A nanobody against the transcriptional regulator MntR

The starting design is a nanobody that sits against a largely helical surface of the bacterial regulator MntR. Structures and binding effects throughout are predictions from modelled interfaces, and none has been measured.

Target sequence: MNYISPNLEDYLEIIDRLISNGKPATVSAIARMMGISRPSVTQMVAKMIEFELVEHVPYGDVRLTETGREIARKVAERHRLLAQFLRDILGVPPETADMEACELEHSIGADTTARLAAFVQFVGASDSPPEWLERFWKYLETSEMPEFCKECKRLREMENTDG

Starting nanobody, numbered sequentially along the chain: DVQLQESGGGLVQAGGSLRLSCAASGSFLDLFVVGWWRQAPGKEREFVARIISGRHTSLADSVKGRFTISIDSAENTLALQMNRLKPEDTAVYYCFAFSDQDYWGQGTQVTVSS

Predicted starting complex, target first:
């Protein structure tokens, strides 16, 4: 959904990205990267200064405060985990996964986001994907619902009566 | 639009405690900045406490150690616990939120008698 102007967290992430790449975080650079007007960026920078998330430095640049940097890095980590869910679990193409992860994070609640991140970490804790996930990927590829073999499961349980 | 409604204000003796609550039409965890400001008669509105991104808490120096701000996600309320109240804490307290713009509640009066 193209519901909205970018939120405060998007600004912090963009500023962090500019600075991390050795580029000045000017109003113009932020506006260009976010595809919005310079007056909108100026207004949000003023709010971020008020909230002590960024500071003006001489000559029109902004820099992140300690708190601003902490938030920017947490936003980037949540984005990364959601993109990983879309890409590695749902099989979404990488560029689409990256773009839509940002929209998902800002469209769903904080609790839901945390649960998704936890799910990604849980599934990824093993060296190989769970069997149900491999069957899901096959279903996506073939459009054929896998056989849910209740009889096979029952037979395996009878044969594998070890502890 | 976010609508904010404060409750819990009133008259309290110095040294006492009071808990303010704020209800919102949307989830507080989805608001980027939530907090409390106050305005004493004849003074400008001043910052009291805020939570940024659901986690980063700041309090004004004048209330540190006495006030606590929190979000109750189950009840979707923003709370300000005020302990060891002083007469200089007397003010109208406003619930505040920011996402795309500033949102303010109507305010609740807190009066601390000596």
């Amino acid at each position: 959904m193209n519901y909205i102007s970018p939120n405060l967290e998007d600004y912090l992430e963009i500023i962090d990205r500019l600075i991390s790449n050795g580029k000045p975080a000017t109003v113009s650079a932020i506006a260009r990267m976010m595809g919005i007007s310079r007056p909108s960026v100026t207004q949000m920078v003023a709010k971020m200064i008020e909230f002590e998330l960024v500071e003006h430095v001489p000559y029109g640049d902004v820099r992140l405060t300690e708190t601003g940097r902490e938030i920017a890095r947490k936003v980037a980590e949540r984005h990364r985990l959601l993109a990983q869910f879309l890409r590695d679990i749902l099989g979404v193409p990488p560029e689409t996964a990256d773009m839509e992860a940002c929209e998902l994070e800002h469209s769903i609640g904080a609790d839901t986001t945390a649960r998704l991140a936890a799910f990604v970490q849980f599934v990824g804790a093993s060296d190989s994907p769970p069997e149900w996930l491999e069957r899901f990927w096959k279903y996506l590829e073939t459009s054929e619902m896998p056989e849910f073999c209740k009889e096979c499961k029952r037979l395996r349980e009878m044969e594998n009566t070890d502890g | 639009d976010v609508q904010l409604q404060e409750s819990g204000g009133g008259l309290v003796q110095a040294g006492g405690s009071l808990r303010l609550s704020c209800a919102a039409s949307g989830s507080f965890l989805d608001l980027f900045v939530v907090g409390w400001w106050r305005q004493a008669p004849g003074k400008e509105r001043e910052f009291v406490a805020r939570i940024i991104s659901g986690r980063h808490t700041s309090l004004a120096d004048s209330v540190k150690g006495r006030f606590t701000i929190s979000i109750d996600s189950a009840e979707n309320t923003l709370a300000l616990q005020m302990n060891r109240l002083k007469p200089e804490d007397t003010a109208v307290y406003y619930c505040f939120a920011f996402s795309d713009q500033d949102y303010w509640g109507q305010g609740t009066q807190v009066t601390v008698s000596s």

The binder's Val33, Arg50, Phe96 and Phe98 gather around target Phe51, with Phe98 also reaching Leu8, Met44 and Lys47. In CDR1, Phe32 rests on target Leu8 and Glu9. In CDR2, Ile52 meets target Leu53 and Ile71, His56 lies along Thr67, Glu70 and Ile71, Ser53 hydrogen-bonds to Glu9, and Arg55 sits near Lys74. Salt bridges join binder Arg50 to target Glu52 and binder Asp102 to target Lys47. This is the initial working design, and every mutation below is in the binder.

The first candidate combines Leu29→Pro, Val33→Ser, Ser53→Asn and Ser99→Gly, and its predicted engagement with the target fades sharply. It has no reliable placement, so only the old contacts can guide us. Leu29 grazed target Ala110, Val33 touched Phe51, Ser53 bonded to Glu9, and Ser99 had no lasting partner. Proline and glycine can also alter loop shape, so no single cause stands out.

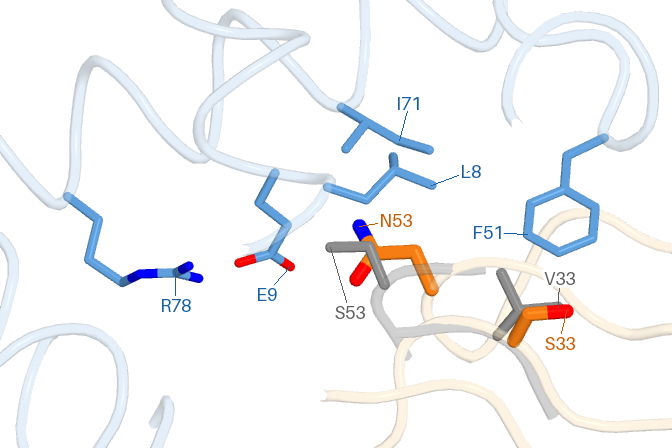
Ser53→Asn and Val33→Ser near target Glu9, Phe51 and Ile71, with old side chains gray, new ones orange and target residues blue. Each close-up shows one of several predicted models, with close polar atoms joined by dashes; the text goes by what most predictions agree on, which may be fewer bonds.

With Ile52→Val and His56→Tyr in CDR2, predicted binding gains over the working design. Val52 keeps target Leu53 but lets go of Ile71, while Tyr56 covers Thr67, Glu70 and Ile71 as histidine did. Binder Arg50 also picks up a hydrogen bond to the backbone of target Glu50. The larger ring may suit that helix face, though the two effects cannot be separated. Both mutations enter the working design.

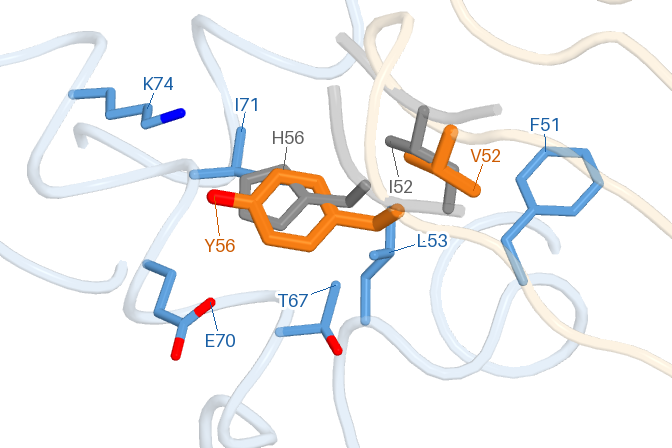
His56→Tyr and Ile52→Val beside target Leu53, Thr67, Glu70 and Ile71.

The short version for Val33→Leu with Asp102→Glu is likely much worse binding. The model cannot settle on a pose. Both mutations keep the chemistry but lengthen the side chain, which could crowd target Phe51 or misalign the salt bridge to Lys47.

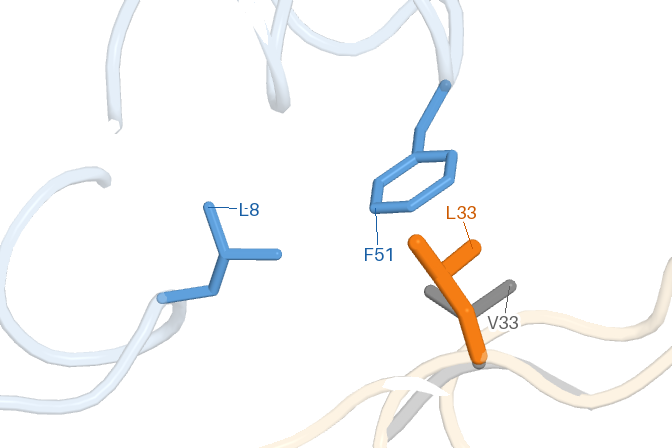
Val33→Leu near target Leu8 and Phe51, with the variant laid onto the earlier design's pose.

With Gln101→Thr, engagement likely holds steady. Neither side chain at this CDR3 position makes a lasting contact with MntR, so there is little to gain or lose. Gln101 stays.

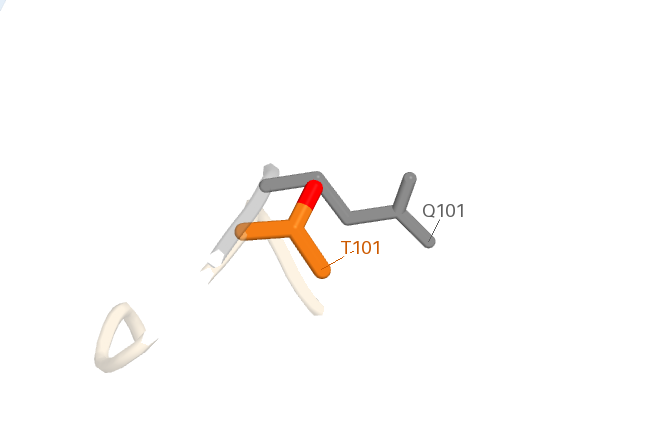
Gln101→Thr, with no target residue close enough to draw.

For Val33→Ile alone, the prediction is a large loss of binding. One added carbon at a CDR1 position facing target Phe51 is enough to leave the complex without a dependable pose. I infer that there is little spare room here, which would also fit the leucine candidate.

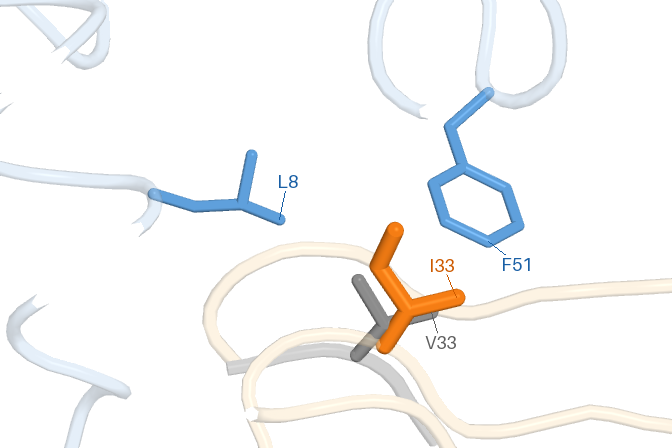
Val33→Ile beside target Leu8 and Phe51.

Pairing Val33→Ile with Arg50→Gly likely gives much worse binding, again without a convincing pose. Glycine gives up the arginine's contact with target Phe51, its salt bridge to Glu52 and its bond to the Glu50 backbone. Since Ile33 is so costly by itself, this says little about Arg50.

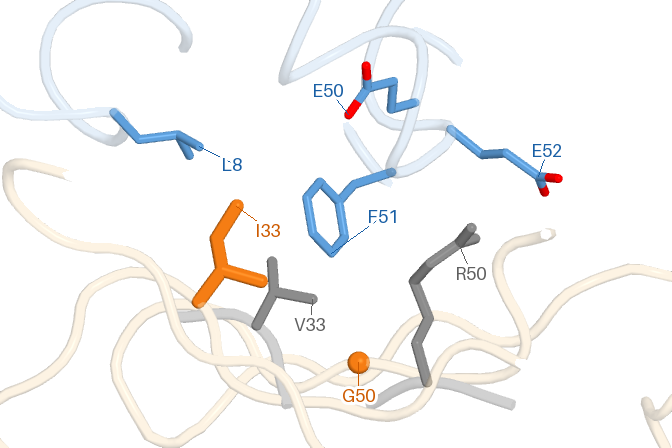
Val33→Ile and Arg50→Gly near target Leu8, Glu50, Phe51 and Glu52.

The next candidate carries Val33→Leu, Ser53→His, Arg55→Lys and Tyr56→Ala, and its engagement likely weakens greatly. No trustworthy pose emerges. Position 33 grows again, and histidine adds bulk where Ser53 now rests against target Ile71. Lysine keeps a positive charge near target Lys74, while alanine removes the ring lying along Thr67, Glu70 and Ile71. Several of these could contribute.

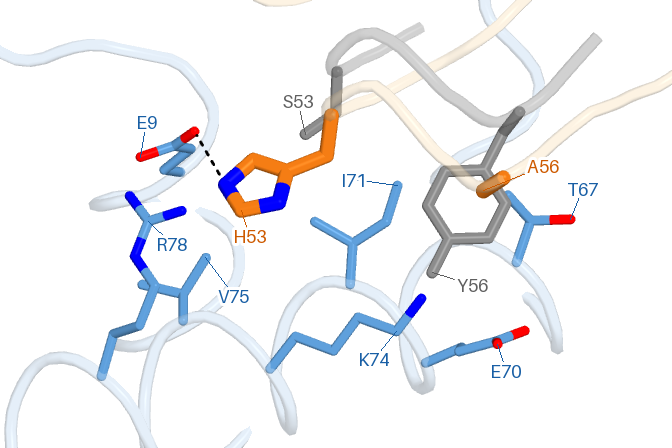
Ser53→His and Tyr56→Ala near target Glu9, Thr67, Glu70, Ile71 and Lys74.

Ser58→Lys comes out level with the working design in predicted binding. Serine only brushed target Glu52, whereas lysine lies against it and forms a salt bridge. Meanwhile binder Arg50 shifts its hydrogen bond from the backbone of target Glu50 to that of Phe51. A second positive partner for Glu52 may simply add little, and Ser58 is retained.

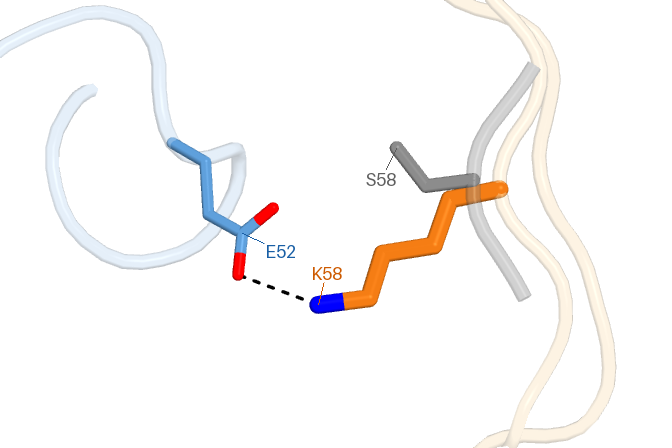
Ser58→Lys beside target Glu52.

For Val33→Ala, Arg55→His, Ser58→Tyr and Asp102→Phe together, expect much worse binding. The nanobody has no clear docking position. Phenylalanine cannot replace the salt bridge to target Lys47, and tyrosine brings a large ring near Glu52. The side chains facing Phe51 and Lys74 change too, so the blame cannot be assigned.

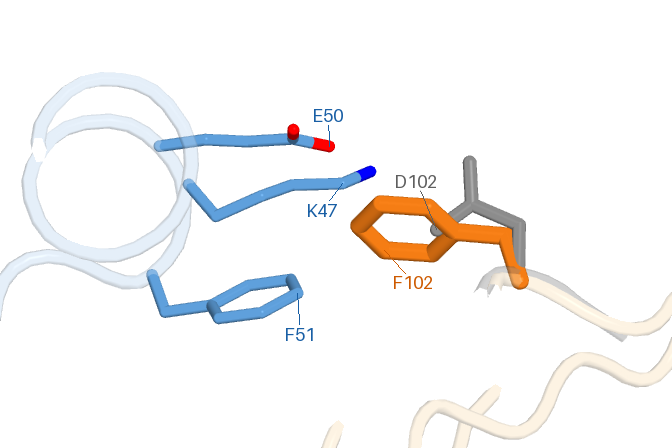
Asp102→Phe near target Lys47, Glu50 and Phe51, with the variant laid onto the earlier design's pose.

With Arg55→Glu, predicted engagement strengthens. Arginine held a positive charge close to target Lys74, and glutamate turns that pairing into a salt bridge. With only one mutation involved, the natural reading is that attraction has replaced repulsion. Glu55 joins the working design.

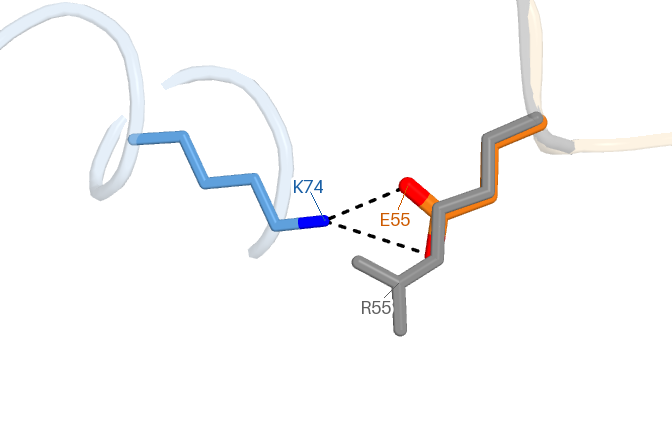
Arg55→Glu beside target Lys74.

Thr57→Ile leaves predicted binding about where it was. Although it lies in CDR2, right after Tyr56, neither threonine nor isoleucine holds a contact with the target, so the extra hydrophobic surface presumably goes unused. Thr57 stays.

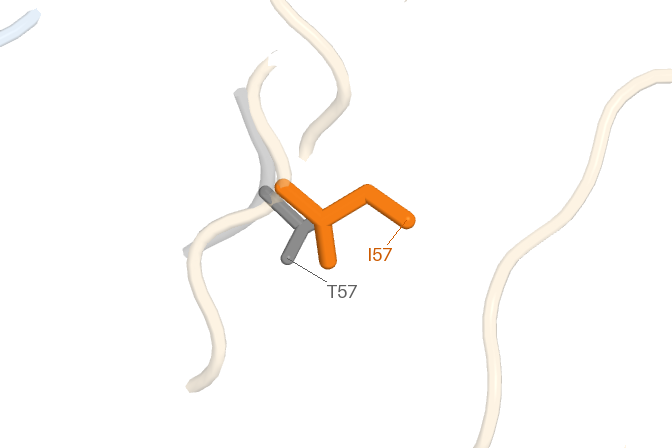
Thr57→Ile, with no target residue near enough to show.

Arg50→Trp with Asp102→Gln likely means much worse binding, and the pose becomes uncertain. Both mutations remove a charge that formed a salt bridge, to target Glu52 and Lys47 respectively. Tryptophan also puts a rigid ring where a flexible chain lay against Phe51. The result suggests that at least one of the original side chains matters.

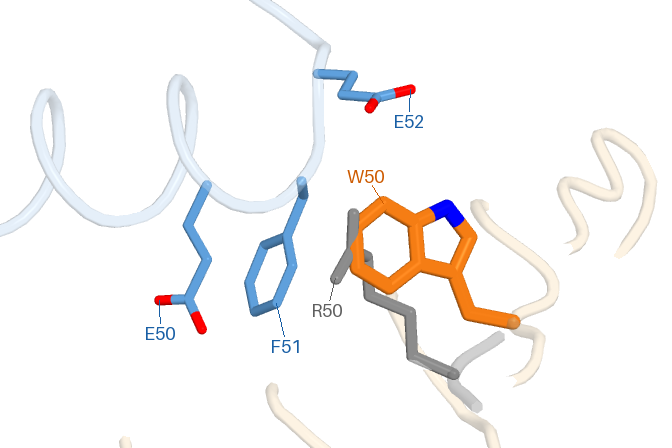
Arg50→Trp near target Glu50, Phe51 and Glu52.

With Val33→Phe, Val52→Ser, Tyr56→Trp and Phe98→Met, engagement likely falls steeply. There is no credible pose to inspect. Phenylalanine may overfill position 33, serine offers little to target Leu53, and methionine removes a ring from beside Phe51. Tryptophan also lacks the hydroxyl of Tyr56, which in the current working design hydrogen-bonds to target Glu70 and Lys74.

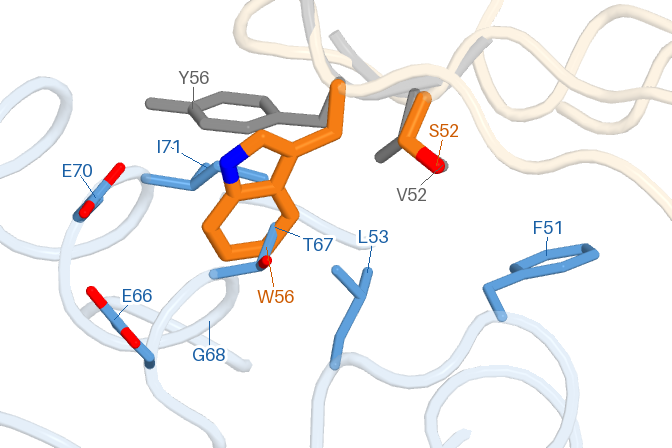
Tyr56→Trp and Val52→Ser near target Leu53, Thr67, Glu70 and Ile71, with the variant laid onto the earlier design's pose.

The combination of Ser53→Leu, Glu55→Arg, Ser58→Lys and Ser99→Thr gives a large predicted loss in binding. Here the complex still has a readable pose. Leu53 of the binder keeps target Ile71 and reaches Glu9, Lys58 bridges to Glu52, and Thr99 finds no partner. Arg55 trades the salt bridge to target Lys74 for repulsion, undoing the earlier gain. That probably contributes, though leucine beside an acidic group may cost something too.

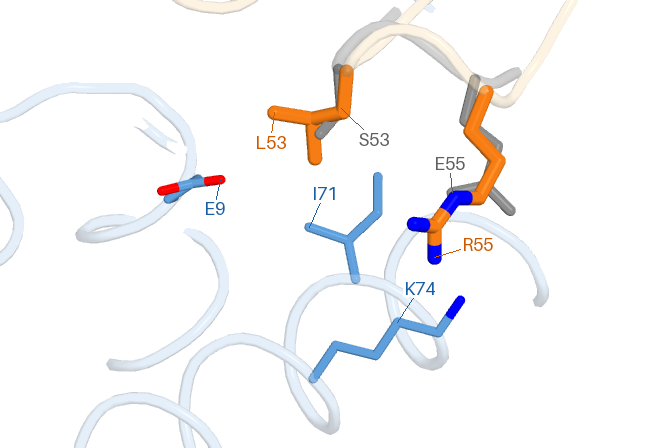
Ser53→Leu and Glu55→Arg near target Glu9, Ile71 and Lys74.

Val33→Ala, Tyr56→Gly, Ser58→Gly and Phe96→Leu add up to likely much worse binding, with no well-defined pose. Every side chain shrinks. The binder offers less to target Phe51 and loses the tyrosine's contacts with Thr67, Glu70, Ile71 and Lys74, while the glycines may loosen CDR2. These effects cannot be told apart.

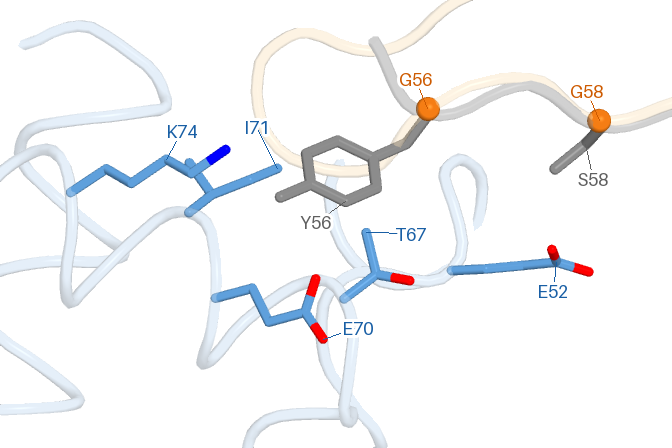
Tyr56→Gly and Ser58→Gly near target Glu52, Thr67, Glu70 and Ile71, with the variant laid onto the earlier design's pose.

With Val33→Leu, Arg50→Ser, Tyr56→Leu and Asp102→Gly, predicted engagement drops heavily. The model finds no placement it can support. The charges paired with target Glu52 and Lys47 are gone, leucine cannot make the tyrosine's hydrogen bonds, and position 33 is enlarged once more. The working design stands.

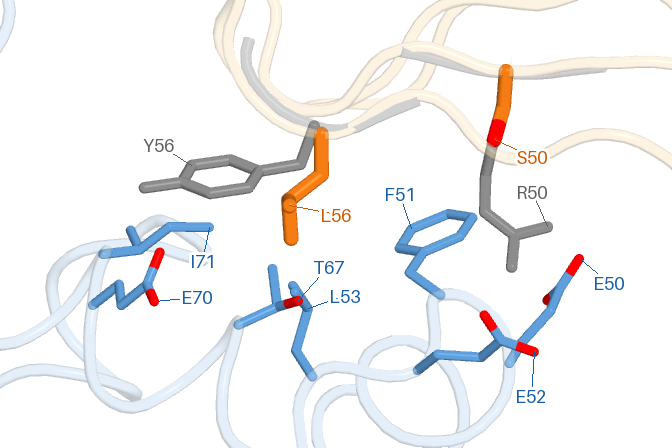
Tyr56→Leu and Arg50→Ser near target Phe51, Glu52, Thr67 and Glu70, with the variant laid onto the earlier design's pose.

For Val33→Ala, Val52→Ile, Ser53→Lys and Phe98→Tyr, predicted binding improves on the working design. Ala33 still touches target Phe51, and that ring now also meets the binder's Phe32 and restored Ile52, which keeps its hold on target Leu53. Lys53 leaves target Ile71 for a salt bridge with Glu9, despite the like charge of Arg78 nearby. Tyr98 retains target Leu8, Lys47 and Phe51 but loses Met44. A smaller residue at 33 may let its neighbors close around Phe51, although no mutation can be credited individually. Alanine is evidently tolerated in this setting, so its earlier appearances may have suffered from the accompanying changes. All four are kept.

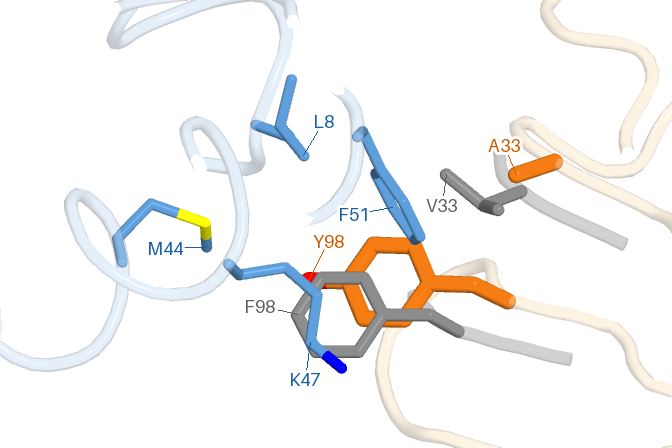
Phe98→Tyr and Val33→Ala near target Leu8, Met44, Lys47 and Phe51.

This is the best design overall, with a confidently modelled interface and far better predicted binding than the start. It carries Val33→Ala, Ser53→Lys, Arg55→Glu, His56→Tyr and Phe98→Tyr, with position 52 back at isoleucine.

Final nanobody: DVQLQESGGGLVQAGGSLRLSCAASGSFLDLFAVGWWRQAPGKEREFVARIIKGEYTSLADSVKGRFTISIDSAENTLALQMNRLKPEDTAVYYCFAYSDQDYWGQGTQVTVSS

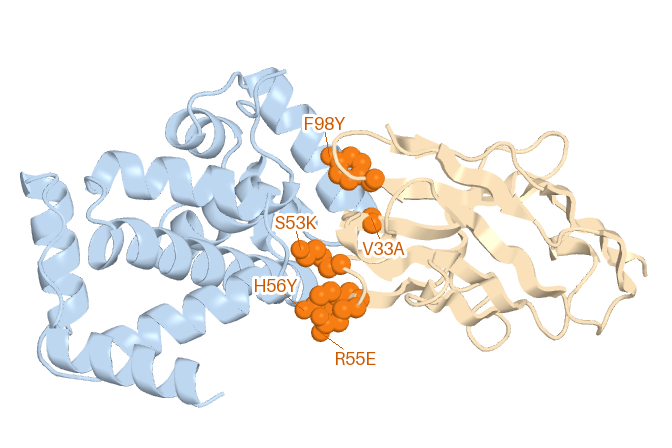
The whole final complex, with MntR pale blue, the nanobody pale orange and side chains that differ from the start as orange spheres.

The predictions favor a binder that fits closely around target Phe51, using aromatic side chains at 32, 96 and 98, an aliphatic one at 52, and a small one at 33, either valine or alanine. They also favor tyrosine at 56, lying along target Thr67, Glu70 and Ile71 and hydrogen-bonding to Glu70 and Lys74. Around this core they favor complementary charges, with binder Glu55 facing target Lys74, Arg50 facing Glu52, Asp102 facing Lys47 and Lys53 facing Glu9. Of those pairings, only the benefit of Glu55 is shown in isolation.

The clearest things to avoid are a side chain larger than valine at 33 and a positive charge at 55. Candidates that give up Arg50, Asp102 or Tyr56 also fare badly in the predictions, though always alongside other mutations. The single changes tried at 57, 58 and 101 make little predicted difference, even when one adds a salt bridge.